Biochemist: The target is a thioesterase family protein from Burkholderiales: MLKLVDDGSPPGPVLFEAVLPVRWGDLDADGHVNNTVMLRYAEEARMQWAAALKLQAEAPDRMPVVAAIACSFHAPVHHPATLRIRVSCSRVGRSSLDLTFAIDALEANAARSCATAYAVWVWVDQATRKSVPIPAPLRALCETPLPA

The starting nanobody, numbered sequentially, is: QVQLQESGGGLVQAGGSLRLSCAASGRSLSTYAVGWFRQAPGKEREFVAAISSDGGTTKYVDSVKGRFTISRDNSKNTVYLEMNSLKPEDTAVYYCGAFMANIGVKSKPSEYRYWGQGTQVTVSS

Predicted structure:
């Protein structure tokens, strides 16, 4: 069960940080970033993280799929703005990761918590689509606190 | 997992120069921001300099500006700290830290996930 625990802080070590601009086209008719676009910022951060880890090349026999997403909204986001998305892992299962995305707006002298997004990332066999274990290097990143 | 190894420390006279290296293994540093920190005996680890993963952003503590230069060479998977005009107060163990990010740098040690073992820099009068 995905739990929406939300004080704006990452629930564990930050595994990746993405800084992304808010685009004009991200706005709703009321002049704020559309709530569903917040999920797309989390998706972008997750995919940049996956590329940095070279997951496609290192585990070509399996693929991740998103089994669940959620978002808790703390404050509206305007344009122009720059967002910081910090990716953490709150649970490591056999074939799944629970990911948390702390989304902040970067202001001149502070960061303001705007949203927290959540995703359940499940690994499946490329051909059969049955669940398979998380790639070993990714599991190690999410479980291991620090190298010696 | 990335593993970091510092080198290039040593004993040098005041006014001298050293170049520290932070070499990485296990993963490419190209997606990591890297920071140099230093720790004198009995003191907390303090920020010295940082460079973003793409090299486009650098940050220095005021006391080293104009004397120290941070740079990176991704082909060698290494980040450097060139230290010129060294002073006795620069004496410390120097550590490199890294965290994964698309851009940006941090100055707090708590925000760096991976650390090397440190290299001693001693500046004599």
């Amino acid at each position: 069960m995905l739990k929406l625990v939300d004080d704006g802080s990452p629930p564990g070590p930050v595994l990746f940080e993405a800084v992304l601009p808010v685009r004009w086209g991200d706005l709703d008719a009321d002049g704020h970033v559309n709530n569903t676009v917040m999920l797309r910022y989390a998706e972008e951060a997750r995919m940049q993280w996956a590329a940095a880890l070279k997951l496609q090349a290192e585990a070509p026999d399996r693929m991740p799929v998103v089994a669940a997403i959620a978002c808790s909204f703390h404050a509206p986001v305007h344009h122009p703005a720059t967002l910081r998305i910090r990716v953490s892992c709150s649970r490591v299962g056999r074939s799944s990761l629970d990911l948390t995305f702390a989304i902040d707006a970067l202001e001149a002298n502070a960061a303001r918590s705007c949203a927290t997004a959540y995703a359940v990332w499940v690994w499946v066999d490329q051909a059969t689509r049955k669940s398979v274990p998380i790639p070993a290097p990714l599991r190690a990143l999410c479980e291991t606190p620090l190298p010696a | 997992q990335v593993q970091l190894q510092e080198s290039g420390g040593g004993l040098v006279q005041a006014g001298g120069s050293l170049r520290l290296s932070c070499a990485a293994s296990g993963r490419s540093l190209s997606t990591y921001a890297v920071g140099w920190f230093r720790q004198a005996p009995g003191k907390e680890r303090e920020f010295v300099a940082a460079i973003s993963s793409d090299g486009g952003t650098t940050k220095y503590v005021d006391s080293v500006k104009g004397r120290f230069t941070i740079s990176r060479d991704n082909s060698k998977n290494t980040v450097y700290l060139e230290m010129n005009s060294l002073k006795p107060e620069d004496t410390a163990v120097y550590y490199c830290g890294a965290f994964m990010a698309n851009i940006g740098v941090k100055s707090k040690p708590s925000e760096y996930r991976y650390w090397g073992q440190g290299t001693q820099v001693t500046v004599s009068s």

Structural biologist: All structures and binding changes here are computed, and none is confirmed by measurement.

Biochemist: In the binder's CDR3, Ile103 packs on target Val19, while Lys106 forms a salt bridge with target Glu17 but lies near Arg84. Do Ile103→Leu and Lys106→Glu improve binding?

Structural biologist: Yes, predicted binding goes up, and this becomes the baseline. Leu103 only grazes Val19. Glu106 bridges to target Arg84 and Arg86, which may outweigh having Glu17's like charge nearby, though neither mutation is tested alone. Binder Glu111 also pairs with Arg86, while binder Arg27 loses a backbone hydrogen bond to target Leu53.

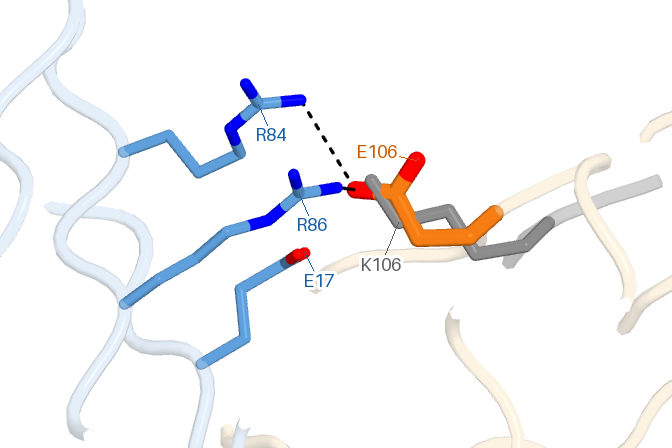
Lys106→Glu near target Glu17, Arg84 and Arg86, with the old side chain gray, the new one orange and target residues blue. Only one of the repeated predictions is pictured each time, with dashes for its possible hydrogen bonds; the text follows the consensus of the predictions, so the two can differ.

Biochemist: Binder Ala101 rests on target Glu17, and binder Arg113 hydrogen-bonds to the backbone of target Leu141 and Thr144. Is Ala101→Val with Arg113→Leu an improvement?

Structural biologist: No, it is a large predicted step backward, with no reliable bound arrangement. Leucine cannot make arginine's side-chain hydrogen bonds, and valine may crowd Glu17; either could be responsible.

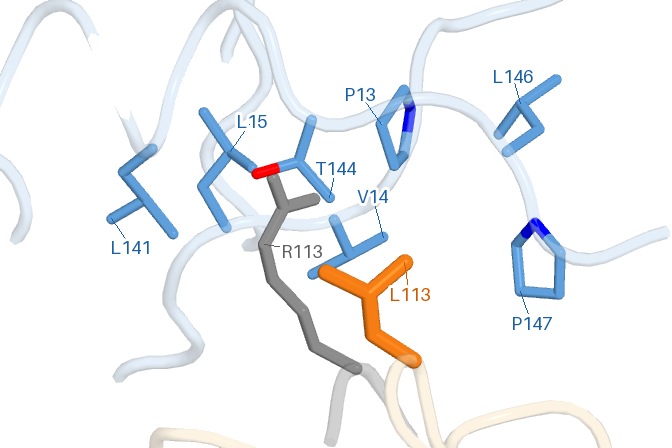
Arg113→Leu near target Leu141, Thr144 and Leu146.

Biochemist: Arg27, in the binder's CDR1, now pairs with target Glu58, and Ala101 still rests on Glu17. True or false: Arg27→Lys with Ala101→Ser weakens binding.

Structural biologist: False; it is predicted to bind better, and both mutations stay. Lys27 has no lasting contact, but Ser101 keeps the packing and adds a hydrogen bond to Glu17's backbone. A small hydroxyl plausibly suits this strand edge, although the pair shares the credit.

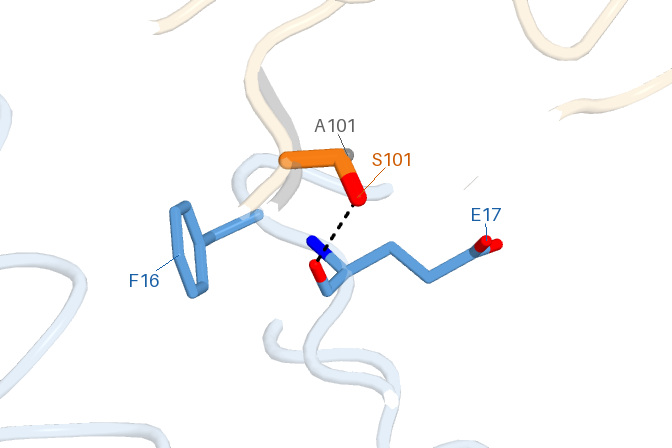
Ala101→Ser beside target Phe16 and Glu17.

Biochemist: Binder Thr31, in CDR1, touches Ala52 on a target helix. Binder Asn102 pairs backbones with target Glu17, packs on Ala18, and hydrogen-bonds to Gln48 and Val19's backbone. Do Thr31→Ile and Asn102→Thr help?

Structural biologist: No, modelled binding is far worse, and the binder finds no convincing placement. Threonine probably cannot reach the partners of asparagine's amide, but the bulkier Ile31 could also interfere.

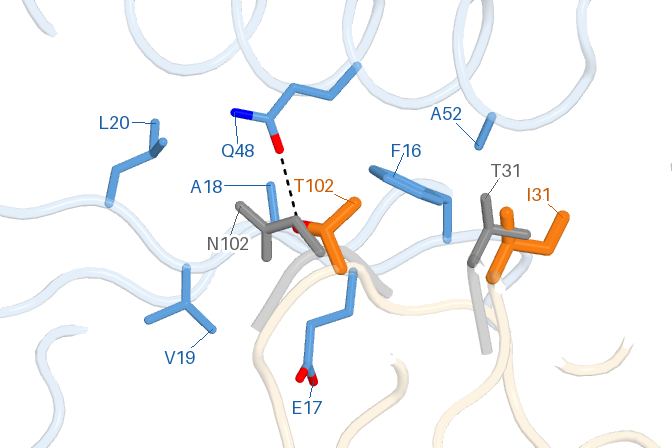
Asn102→Thr and Thr31→Ile with target Glu17, Val19, Gln48 and Ala52.

Biochemist: Would Asn102→Val with Glu111→Ser improve on the baseline? Asn102 has those same hydrogen bonds, and CDR3's Glu111 pairs with target Arg86.

Structural biologist: No, the prediction is much poorer, with no dependable complex. Valine's side chain cannot hydrogen-bond and serine has no charge, so the design may lose two polar anchors at once.

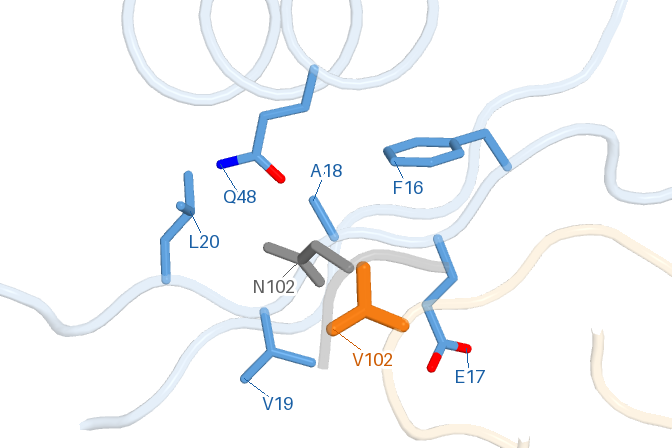
Asn102→Val near target Glu17, Val19 and Gln48.

Biochemist: True or false: binding suffers with Asn102→Arg and Glu106→Leu, which replace the binder's link to Gln48 and its salt bridges to Arg84 and Arg86.

Structural biologist: True, it is expected to bind far less well, and its position is uncertain. Arginine may be too long for asparagine's niche, and leucine cannot pair with the target's arginines. Asn102 is common to these three designs, but never changes alone.

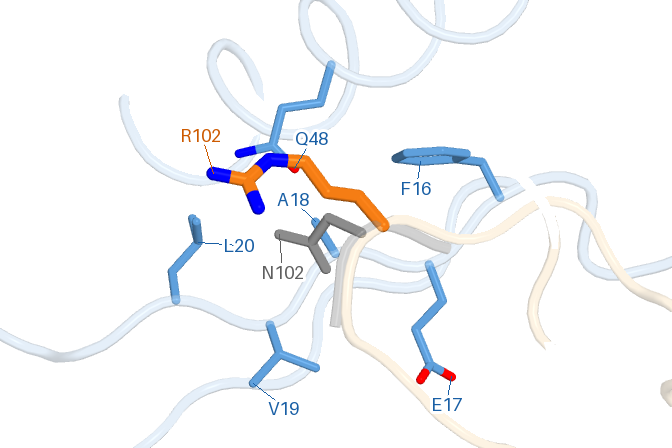
Asn102→Arg near target Glu17, Val19 and Gln48.

Biochemist: Binder Thr31 contacts Ala52, and CDR3's Gly104 brushes target Glu17 and Val19. Do Thr31→Glu and Gly104→Lys strengthen binding?

Structural biologist: No, predicted binding drops sharply, and no trustworthy complex emerges. Lysine would bring bulk and positive charge toward target Arg84 and Arg86, while glutamate would put a charge against nonpolar Ala52. Either might be costly.

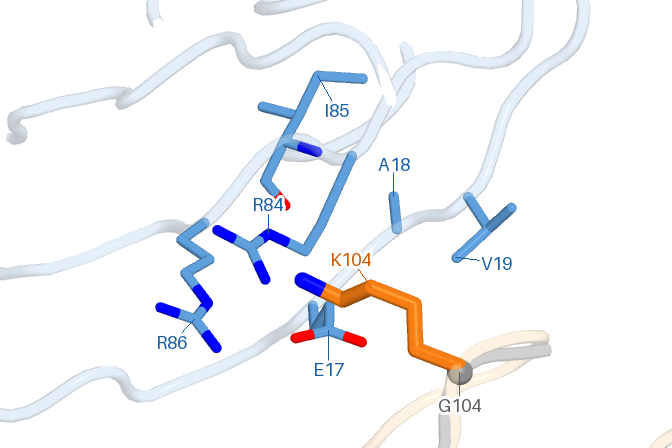
Gly104→Lys laid onto the baseline's pose, near target Glu17, Val19, Arg84 and Arg86.

Biochemist: Is Thr31→Ser alone, at that contact with Ala52, an improvement?

Structural biologist: No, it is predicted to be roughly equal, so the baseline stands. Serine still packs on Ala52, suggesting that threonine's methyl group contributes little.

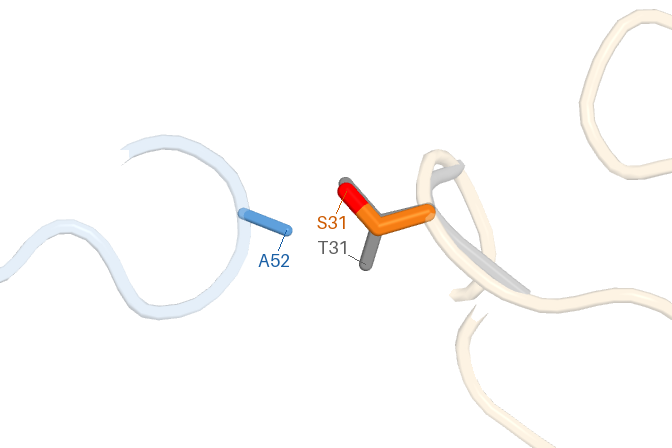
Thr31→Ser beside target Ala52.

Biochemist: CDR3's Met100 packs against target Phe16, Ala52 and Leu53 and pairs backbones with Glu17. Arg113 keeps its hydrogen bonds and lies on target Leu141 and Leu146. True or false: Met100→Val with Arg113→Val weakens binding.

Structural biologist: True, by a wide margin in the prediction, which settles on no clear binding mode. Short, branched valine probably lacks methionine's reach into the hydrophobic patch and cannot replace arginine's hydrogen bonds.

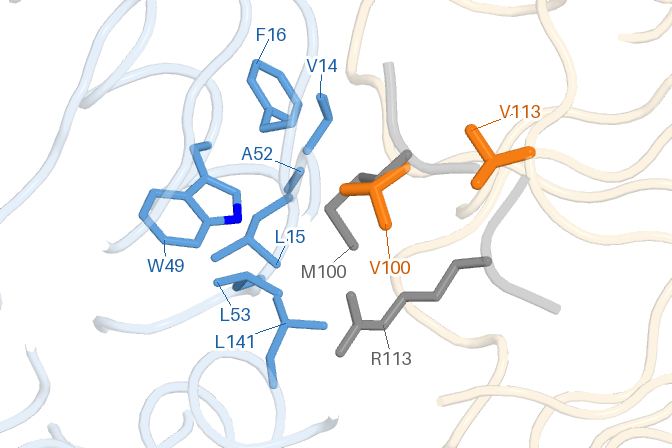
Met100→Val and Arg113→Val near target Phe16, Ala52, Leu53 and Leu141.

Biochemist: Does Met100→Arg alone, at that same hydrophobic patch, improve binding?

Structural biologist: No, computed binding is far worse, again without a credible placement. This isolates position 100. Arginine has the length, but burying its charge among Phe16, Ala52 and Leu53 is probably expensive.

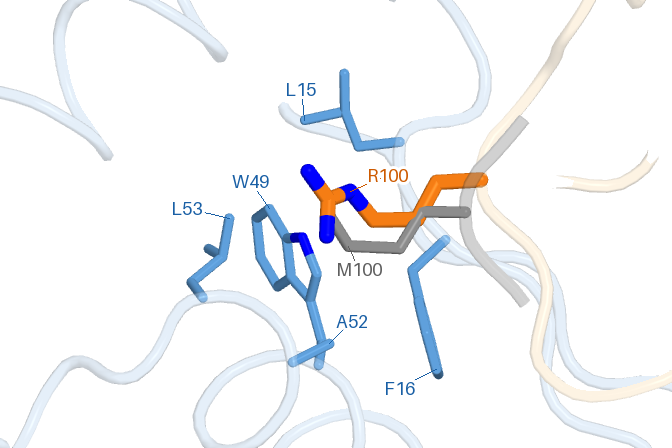
Met100→Arg near target Phe16, Ala52 and Leu53.

Biochemist: Thr31 sits on Ala52, and CDR3's Ser110 skims target Leu146. Is Thr31→Ser with Ser110→Ala better than the baseline?

Structural biologist: Yes, it is a predicted improvement and carries forward. Both new residues contact the target only lightly. Binder Ser101 gains a hydrogen bond to Glu17's side chain, while Glu106 loses its bridge to Arg84 and Arg113 its bond to Leu141. Since Thr31→Ser alone is neutral, Ser110→Ala seems to make the difference, at least alongside it, but the contacts do not clearly explain why.

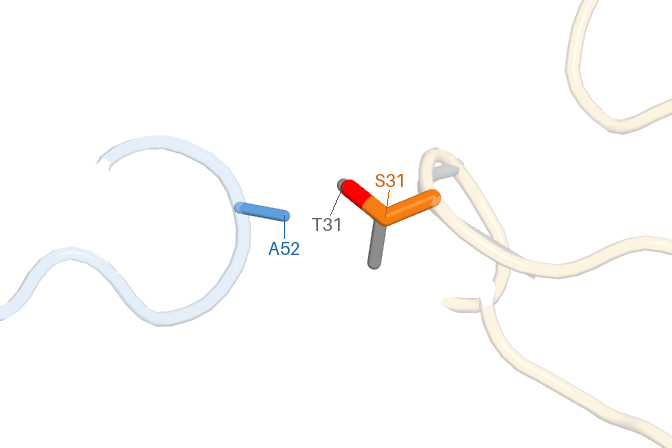
Thr31→Ser next to target Ala52.

Biochemist: Ser28, in the binder's CDR1, makes no consistent target contact. True or false: Ser28→Thr weakens binding.

Structural biologist: False; it is predicted to bind about as well, and the baseline keeps serine. Threonine also stays clear of the target, so its extra methyl probably has nothing to act on.

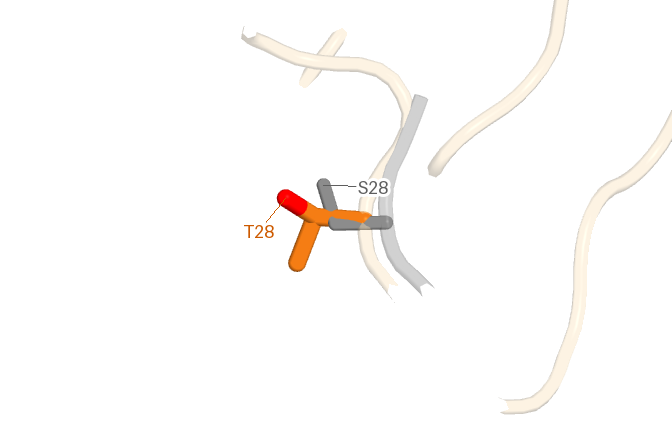
Ser28→Thr, with no target residue close enough to draw.

Biochemist: In CDR3, Phe99 packs on target Glu17, and Tyr112 lightly touches Leu146 and Pro147 in the target's tail. Do Phe99→Asn and Tyr112→Met help?

Structural biologist: No, predicted binding falls steeply. Asn99 hardly reaches Glu17, and Met112 only brushes Leu146. Binder Glu106 packs on Glu17 but loses its bridge to Arg86, and Arg113 trades packing on Leu141 for a hydrogen bond. The aromatic rings may support the loop's shape, though their roles cannot be separated here.

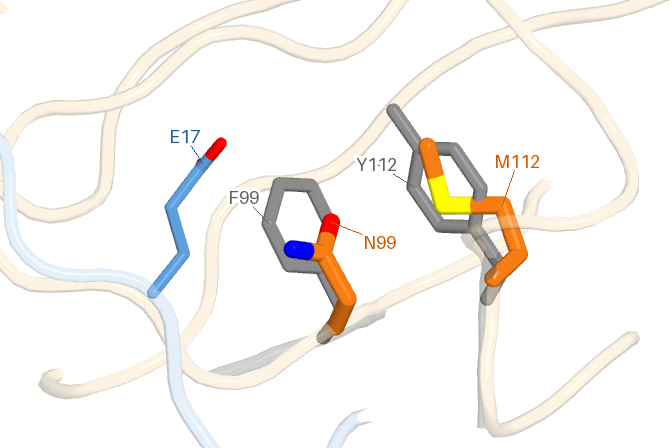
Phe99→Asn and Tyr112→Met with target Glu17.

Biochemist: Is Tyr112→Phe alone, at that light contact with Leu146 and Pro147, an improvement?

Structural biologist: Yes, the prediction improves, making this the baseline. Phe112 touches the same residues just as lightly, but binder Phe99 now also packs on target Val14. Keeping the ring without its hydroxyl may let the loop settle better, an indirect effect.

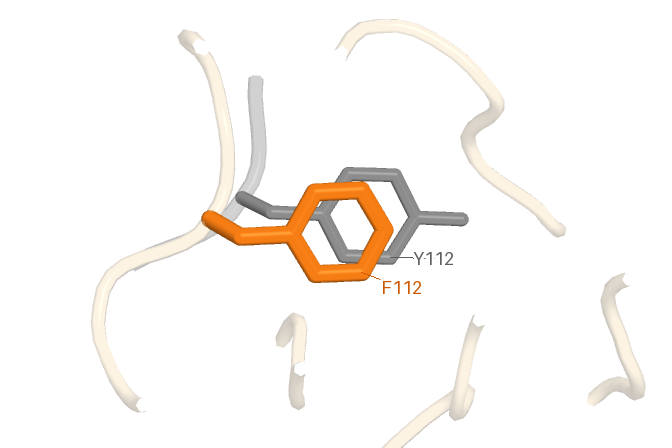
Tyr112→Phe, with no target residue close enough to draw.

Biochemist: Binder Glu111 now only grazes target Val14, Arg86 and Leu146. Arg113 packs on Leu141 and Leu146 and bonds to Thr144's backbone. True or false: Glu111→Asp with Arg113→Phe weakens binding.

Structural biologist: True, it is predicted to bind much less well. Asp111 forms a salt bridge with Arg86, but Phe113 packs on target Val14 and Leu15 instead of arginine's partners. Binder Phe99 loses Val14, and framework Trp115 loses its packing on target Pro147. The likely cost is a looser hold on the target's tail, which the salt bridge does not offset.

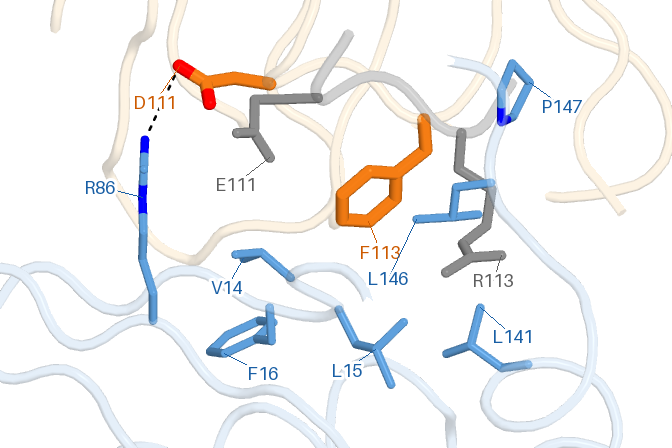
Arg113→Phe and Glu111→Asp near target Val14, Leu15, Arg86 and Leu146.

Biochemist: Which design is best overall?

Structural biologist: The baseline with Arg27→Lys, Thr31→Ser, Ala101→Ser, Ile103→Leu, Lys106→Glu, Ser110→Ala and Tyr112→Phe. It is predicted to bind far better than the start, with a confidently modelled interface.

Its sequence is: QVQLQESGGGLVQAGGSLRLSCAASGKSLSSYAVGWFRQAPGKEREFVAAISSDGGTTKYVDSVKGRFTISRDNSKNTVYLEMNSLKPEDTAVYYCGAFMSNLGVESKPAEFRYWGQGTQVTVSS

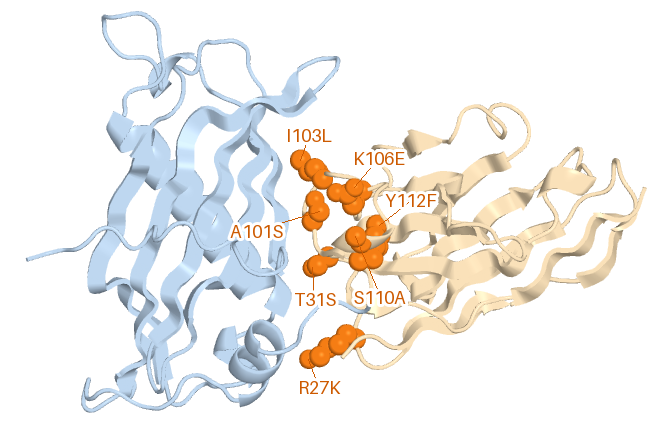
The final complex, with the target pale blue, the binder pale orange and side chains that differ from the start as orange spheres.

Biochemist: What does this target want from a binder?

Structural biologist: The predictions favor a CDR3 that pairs its backbone with the target's strand at Glu17 through positions 100 and 102. They favor a long, uncharged, hydrophobic Met100 against Phe16, Ala52 and Leu53, a small hydroxyl at 101 for Glu17, and asparagine's amide at 102 for Val19 and Gln48. Around that core, they favor Phe99 on Val14 and Glu17, an acidic residue at 106 facing Arg86, and Arg113 and Trp115 holding the tail from Leu141 to Pro147. At the edge, they prefer small residues at 31 and 110 and phenylalanine at 112.

The clearest thing to avoid is arginine at 100. The predictions also disfavor replacing Asn102, putting hydrophobic residues at 113, or adding lysine at 104, although each of those warnings comes from paired mutations.